Engineer: The target is a bacterial thiamine-binding protein domain-containing protein: MAVVQISCTPLGEGSGGLSKFVAGCLQLVKESGLNYQLTPMGTILEGELDEIFALVRKMHESPFNAGAHRVSTLIKIDDRRDREHTMERKMRSVEEQLVE

The starting nanobody, numbered sequentially along its chain, is: QVQLQESGGGLVQPGGSLRLSCAASGFTFSNGHYGWVRQAPGEGREWVSAIRSYGRTKYYADSVKGRFTIARDNVKNTLYLLMDSLKSDDTAVYYCARVKGGERGYRREFAYWGQGTQVTVSS

Structure prediction before any mutation:
């Protein structure tokens, strides 16, 4: 399992227009099923490395689909090959918040 | 538009086995996490099992661990639940669902529910 920090920055855009790019990337993150944390400087992802790389590739592309012409992406990978006991605890926590 | 269709339910005796299937359409199946949830009569929904996108990591509720096996076929866009050593307590409507990403420290949501398939374990 890996914890990854990603920041996709559209370059040459006005400062007031960045929220649409952030929203597009958040939708991709939510649909991936990965555990995440938004921060002012980017997004933290938790998952299997292959899942993360597949998502990051889409997140990098998302600003171009929304009209950006240049994107700078920073990726930091912290890959731990420990057992998945933490993930099982998080899965049990998630069940408490299910609504119909 | 996402569509999920469960099948394979039925009436079985205690100790019996069933294989549930869930066919997915209208989205890219291989990109998502999927799971099974069940609801017994008069009960709330109970999480049963989940599987990650590449099928290498699987999760089970303690009540079914060792008896149930989740699997997926990303070519056929199908999710499976193999149920062995069935007990009367396993009687429920079984639903497949897509798992949505959750913010860290909060639970993940299940979305895009199927119609369900009835499993009855009884004499």
């Amino acid at each position: 399992m890996a914890v990854v920090q990603i920041s996709c920055t559209p370059l040459g855009e006005g400062s007031g227009g960045l929220s649409k790019f952030v929203a597009g990337c958040l939708q991709l993150v939510k649909e991936s099923g990965l555990n995440y944390q938004l921060t002012p400087m980017g997004t933290i992802l938790e998952g299997e490395l292959d899942e993360i790389f597949a998502l990051v590739r889409k997140m990098h592309e998302s600003p171009f689909n929304a009209g950006a012409h240049r994107v700078s992406t920073l990726i930091k990978i912290d890959d731990r090959r420990d057992r998945e006991h933490t993930m099982e605890r998080k899965m049990r926590s998630v069940e408490e918040q299910l609504v119909e | 538009q996402v569509q999920l269709q469960e099948s394979g339910g039925g009436l079985v005796q205690p100790g019996g086995s069933l294989r549930l299937s869930c066919a997915a359409s209208g989205f890219t199946f291989s990109n998502g996490h999927y799971g099974w949830v069940r609801q017994a009569p008069g009960e709330g929904r109970e999480w049963v099992s989940a599987i990650r996108s590449y099928g290498r990591t699987k999760y089970y509720a303690d009540s079914v661990k060792g008896r149930f096996t989740i699997a997926r076929d990303n070519v056929k866009n199908t999710l499976y639940l193999l149920m062995d050593s069935l007990k009367s307590d396993d009687t429920a409507v079984y639903y497949c669902a897509r798992v949505k990403g959750g913010e860290r420290g909060y639970r993940r949501e299940f979305a895009y529910w199927g119609q369900g398939t009835q499993v009855t374990v009884s004499s």

Analyst: All structures and binding outcomes here are computational estimates, not measurements.

Engineer: The first trial combines S53W and T57M in the binder's CDR2 with R107P in CDR3. What happens?

Analyst: S53 and T57 hydrogen-bond to target E51 and E48 respectively, while R107 contacts target E96 and Q97. The trio is predicted to weaken binding greatly and is dropped. No reliable pose emerges, and no single replacement can be blamed.

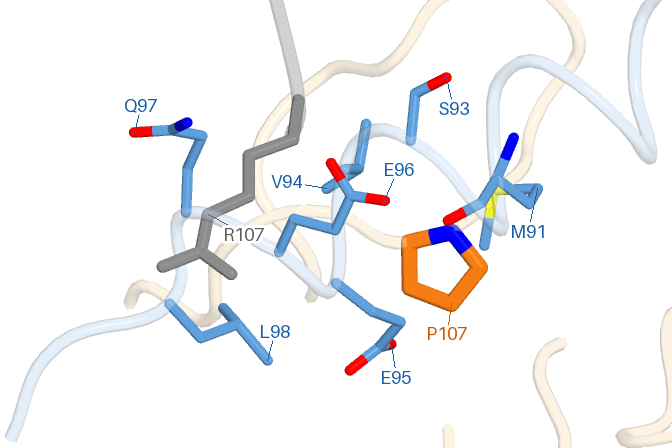
R107P overlaid on the earlier pose near target E96 and Q97, with the old side chain gray, the new orange and target residues blue. Here and below, any dashes link polar atoms that lie close in one sampled model; the text follows the consensus of the predictions, so the two can differ.

Engineer: What about G102Y in CDR3?

Analyst: G102 pairs backbone to backbone with target Y36. The variant is predicted to bind far worse, and its placement is uncertain. Such close pairing probably leaves little room for a ring.

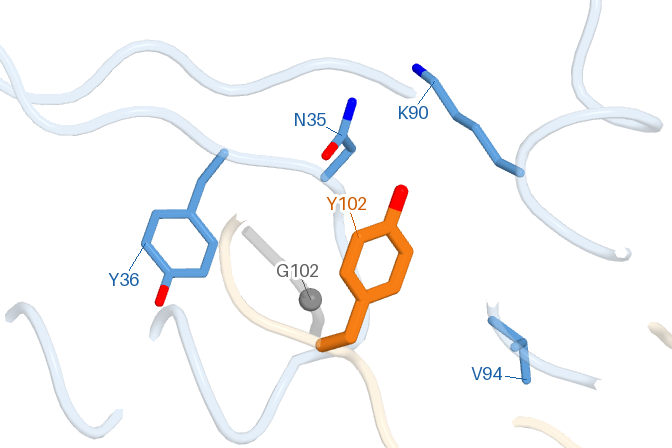
G102Y beside target N35 and Y36.

Engineer: And G32Y in CDR1?

Analyst: This glycine only grazes target S32. Tyrosine is predicted to destabilize the complex severely, leaving no dependable pose. The loop may need glycine's small size or flexibility.

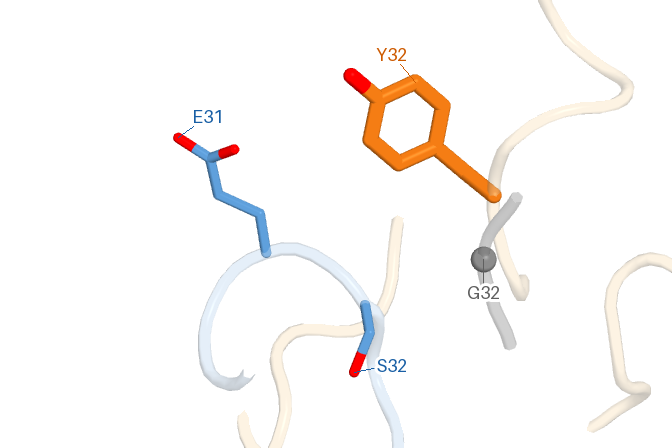
G32Y near target E31 and S32.

Engineer: How does its neighbor fare with N31F?

Analyst: N31 hydrogen-bonds to target K58. Phenylalanine is predicted to strengthen binding and is carried forward. The pose shifts, and the ring lies against target E31, S32, L55 and K58, plausibly burying nonpolar surface between helices. Binder S53 gains a hydrogen bond to target E51 and binder R56 a salt bridge to target E48, while binder Y59 leaves target M87 and M91.

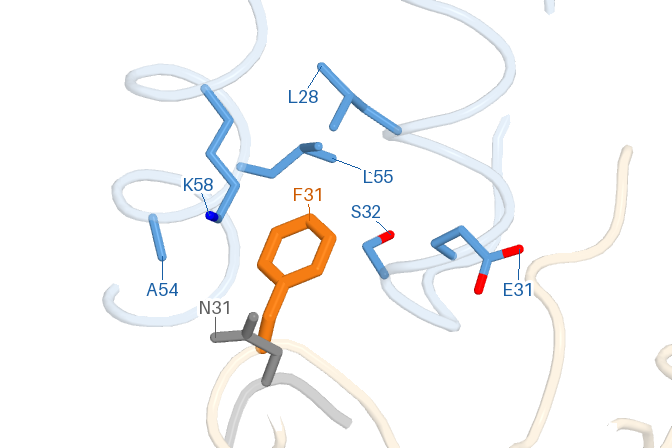
N31F among target E31, S32, L55 and K58.

Engineer: Suppose H33N in CDR1 comes with G102T and R104F in CDR3?

Analyst: H33 hydrogen-bonds to target E51. G102 and R104 bond to target Y36's backbone, and R104 also pairs with target E46. This combination is predicted to bind much worse and has no trustworthy pose. Disrupted polar contacts could be responsible, but the effects cannot be separated.

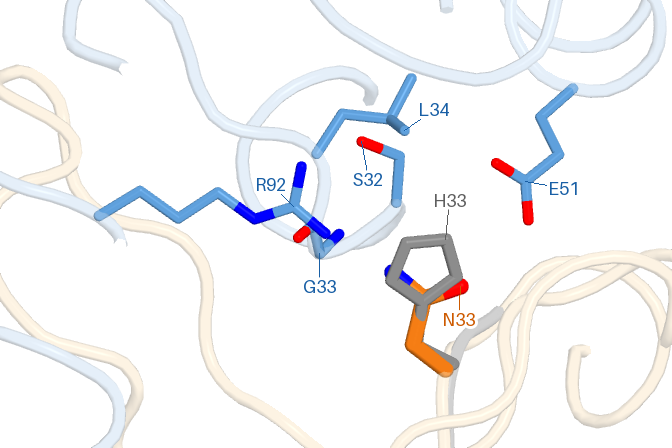
H33N near target G33 and E51.

Engineer: What does T28E do in CDR1?

Analyst: T28 hardly reaches target K58. The replacement is predicted to stabilize the complex, so it joins F31 in the best design so far. Glutamate forms a salt bridge with that lysine, and the complementary charge likely explains the gain.

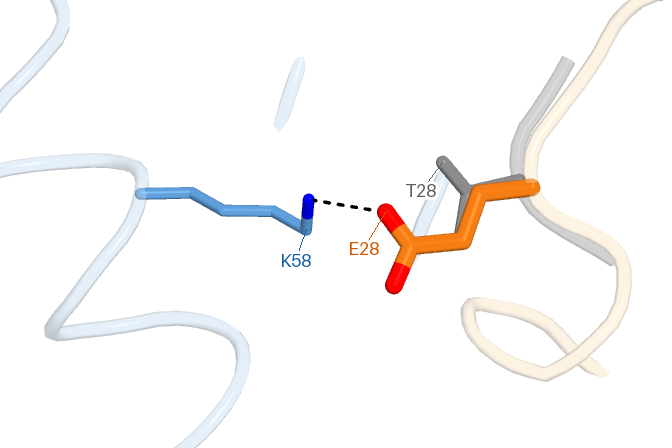
T28E beside target K58.

Engineer: And S53F in CDR2?

Analyst: S53 holds target E51 through both backbone and side-chain hydrogen bonds. Phenylalanine is predicted to weaken binding. It rests against target S32 and E51, but that packing apparently cannot repay the lost bonds.

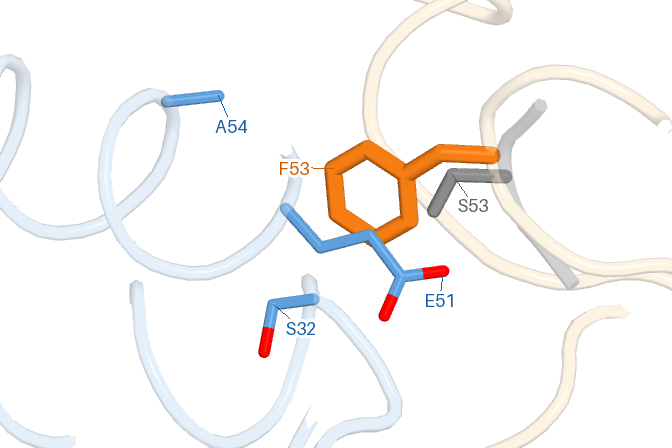
S53F near target S32, E51 and A54.

Engineer: What if H33L is the only change?

Analyst: The histidine hydrogen-bonds to target E51 and the backbone of target G33. With leucine, the nanobody is predicted to bind far worse and cannot be placed reliably. Leucine has similar bulk but no polar side-chain atoms, suggesting that those bonds matter.

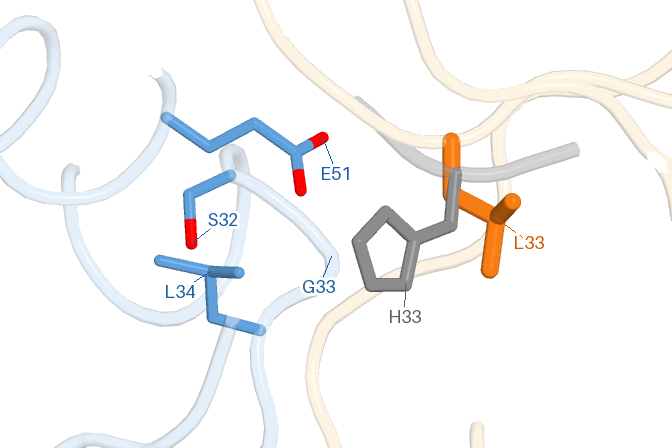
H33L beside target G33 and E51.

Engineer: How about F110Y in CDR3?

Analyst: F110 has no consistent target contact in the best design so far. Predicted binding is about the same, and phenylalanine stays. Tyrosine finds no lasting partner either, which may explain this, although binder K100 loses its contact with target K30.

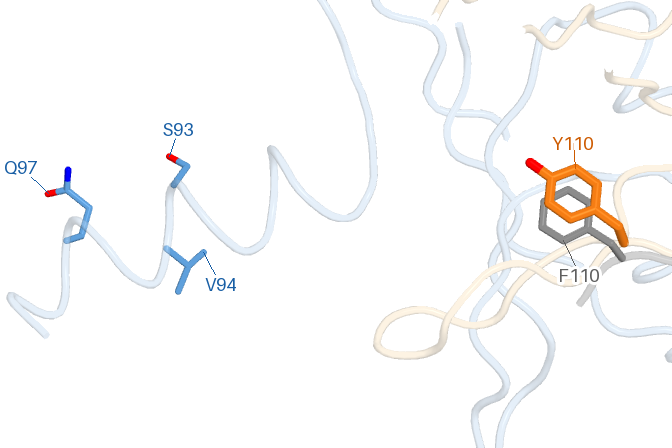
F110Y with target S93, V94 and Q97.

Engineer: What follows from reversing a CDR3 charge with E103R?

Analyst: E103 lies against target Y36 and Q37, hydrogen-bonding to Q37 and the backbone of target L38. The reversal is predicted to destabilize the complex. Arginine retains only the Y36 packing, probably because it cannot accept hydrogen bonds from this strand as glutamate can.

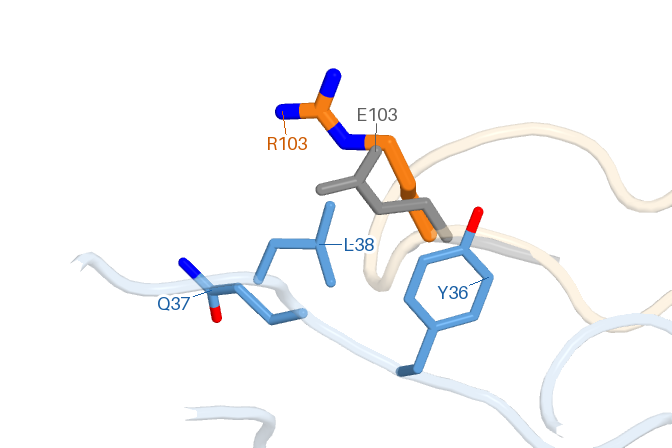
E103R along target Y36, Q37 and L38.

Engineer: Back in CDR2, what about S53R?

Analyst: Serine again starts out bonded to target E51. Arginine is predicted to weaken binding sharply, and no credible pose results. Despite the nearby acid, this position seems to need a small residue, consistent with the phenylalanine and tryptophan variants.

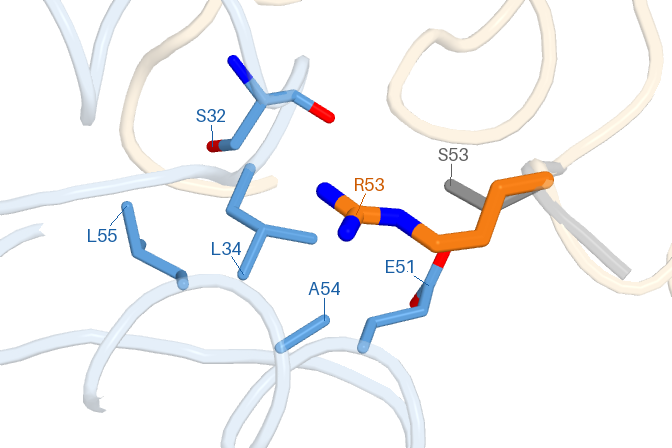
S53R overlaid on the earlier pose near target S32, E51 and L55.

Engineer: And R56S in the same loop?

Analyst: R56 forms salt bridges with target E48 and D50. The variant is predicted to bind far worse. Serine manages a hydrogen bond to E48 but offers this acidic patch no charge. New salt bridges from binder R52 and K100 apparently cannot compensate.

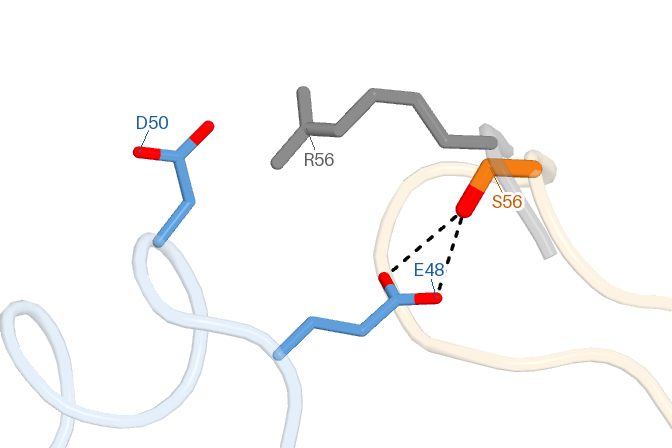
R56S beside target E48 and D50.

Engineer: How does a trial spanning all three CDRs, with H33E, Y54S and R107G, turn out?

Analyst: H33 bonds to target G33 and E51, Y54 covers target D50 and E51, and R107 brushes target E100. Together the replacements are predicted to destabilize the complex greatly, leaving its arrangement uncertain. Repulsion between the new glutamate and target E51 is one possible contributor.

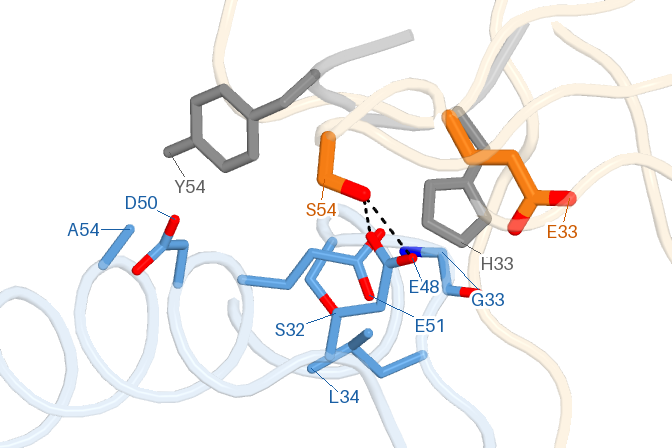
H33E and Y54S near target G33, D50 and E51.

Engineer: What if Y54S comes with E28D and F110Y instead?

Analyst: Y54 rests on target D50 and E51, E28 pairs with target K58, and F110 lacks a regular partner. This set is predicted to weaken binding. D28 keeps the salt bridge, S54 hydrogen-bonds to target E48, and Y110 stays unengaged. The pose shifts, breaking contacts that include binder R56's bridge to target E48. Losing the ring at 54 may contribute, but it is not isolated.

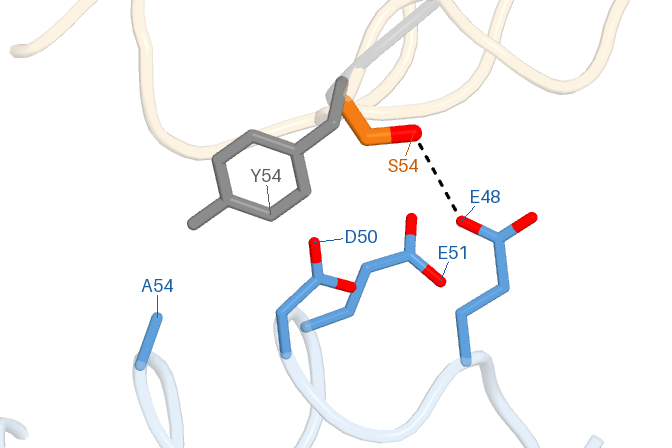
Y54S near target E48, D50 and E51.

Engineer: What does K100G do in CDR3?

Analyst: K100 leans against target K30. Predicted binding is essentially unchanged, and the replacement is not kept. Glycine only skims target K30 and G33, so the lysine's packing, beside a like charge, probably adds little.

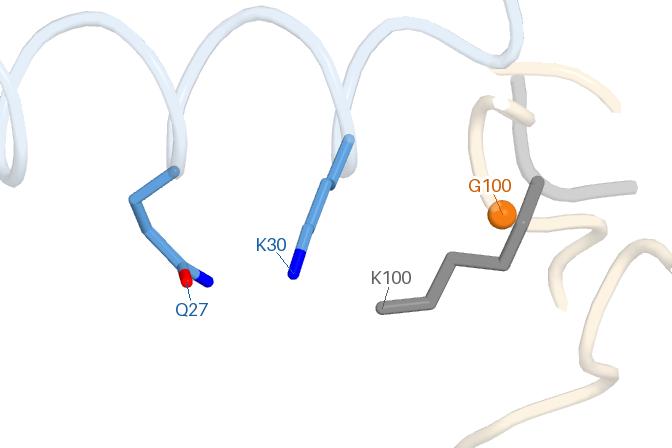
K100G near target Q27 and K30.

Engineer: And Y112V, further along that loop?

Analyst: Y112 makes no persistent target contact here. The variant is predicted to bind about as well, and tyrosine is retained. Valine is also unengaged, which fits that result, though binder K100 now sits close to the similarly charged target K30.

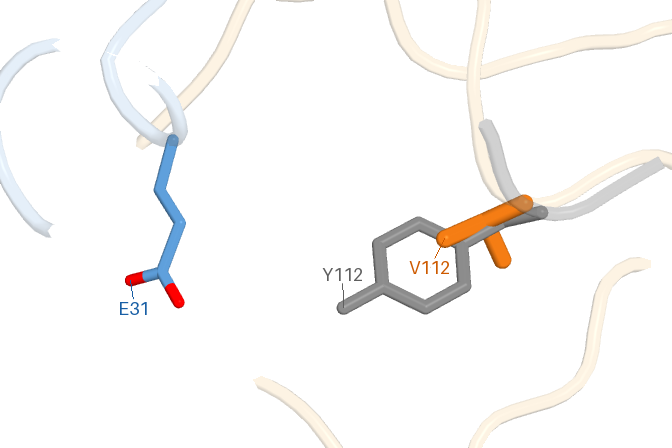
Y112V with target E31.

Engineer: What about R98K, K100L and R107P together in CDR3?

Analyst: R98 touches target E31, K100 touches target K30, and R107 grazes target E100. The combination is predicted to strengthen binding and becomes the best design so far. K98 forms a salt bridge with target E31 and hydrogen-bonds to its backbone, L100 lies along target K30 and E31, and P107 has no stable contact. Binder Y112 now bonds to target E31, while binder E103 loses its bond to target Q37. Better charge matching along this helix is plausible, but no single replacement earns the credit.

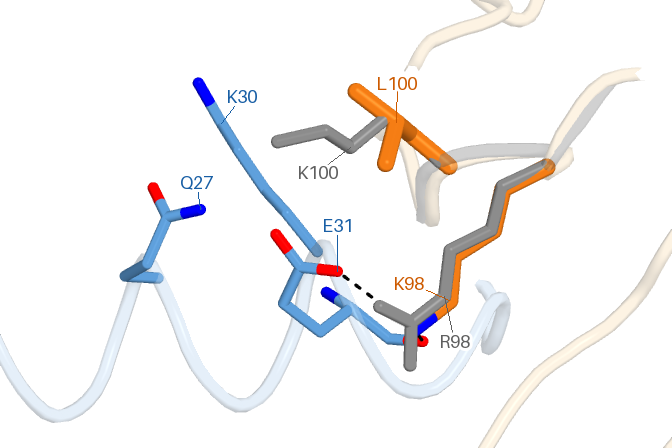
K100L and R98K beside target Q27, K30 and E31.

Engineer: How does R108K in that loop compare?

Analyst: R108 hydrogen-bonds to target N35 and the backbone of target G33. The complex is predicted to be about equally stable, so arginine stays. Lysine makes the same bonds, suggesting that either donor serves.

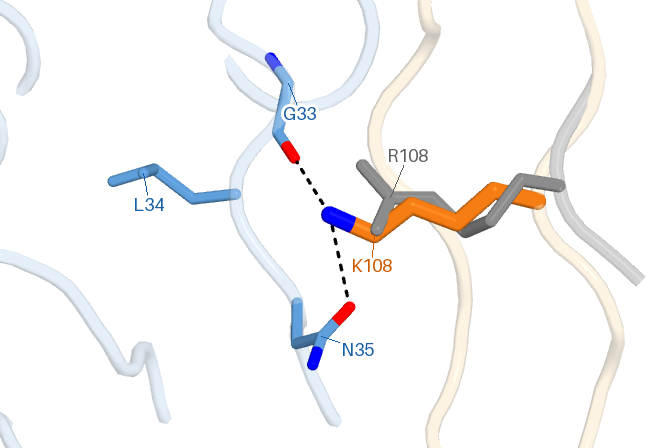
R108K near target G33, L34 and N35.

Engineer: And F31M, Y54F and R104Y, one in each CDR?

Analyst: F31 nestles among target E31, S32, A54, L55 and K58, Y54 covers target D50 and E51, and R104 touches target E88. This variant is predicted to bind worse. M31 reaches only target A54 and K58, F54 preserves its packing, and Y104 contacts target M87, E88 and the Y36 backbone. Reduced packing at binder position 31 may be the cost, though the other changes could contribute.

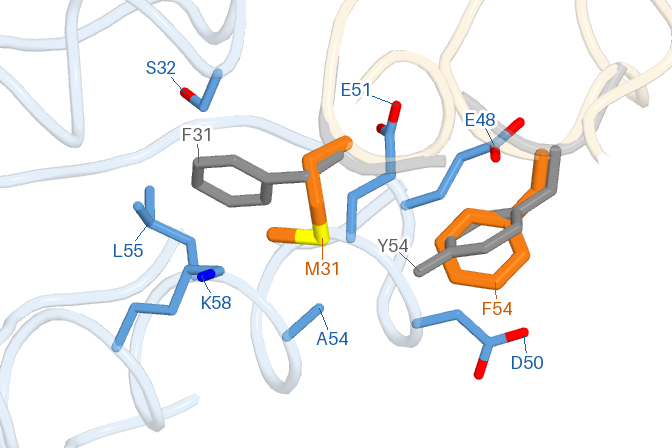
F31M and Y54F near target D50, E51, A54 and K58.

Engineer: Which design is best overall?

Analyst: The one carrying T28E, N31F, R98K, K100L and R107P is predicted to bind far better than the start, with a confidently modelled interface: QVQLQESGGGLVQPGGSLRLSCAASGFEFSFGHYGWVRQAPGEGREWVSAIRSYGRTKYYADSVKGRFTIARDNVKNTLYLLMDSLKSDDTAVYYCAKVLGGERGYPREFAYWGQGTQVTVSS

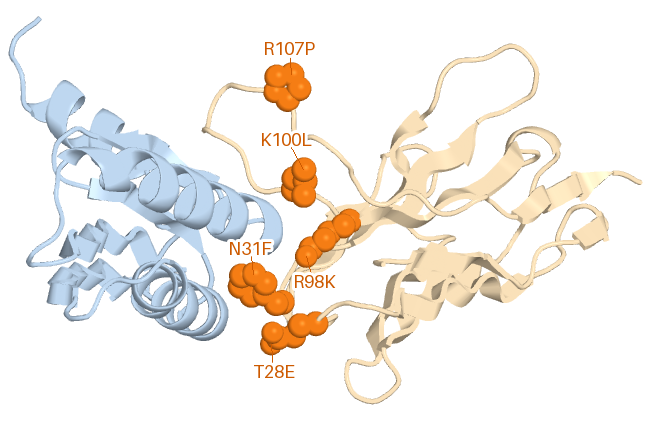
The final complex, with the target pale blue, the binder pale orange and side chains that differ from the start as orange spheres.

Engineer: What does this target want from a binder?

Analyst: In CDR1, the predictions favor an acid at 28 facing target K58 and a phenylalanine at 31 against the helices. Around the target's acidic E48, D50 and E51, they favor histidine at binder position 33, a small hydrogen-bonding serine at 53 and a positive arginine at 56, supported by binder R52, Y54 and T57.

In CDR3, they favor glycine at 102 and glutamate at 103 along the target's Y36 strand. K98, L100 and P107 are favored as a set, with the first two meeting the target's K30 and E31. Position 108 accepts lysine or arginine, and 110 accepts phenylalanine or tyrosine. The predictions argue against bulk at binder positions 32, 53 and 102, replacing the histidine at 33, removing the charge at 56 or reversing it at 103.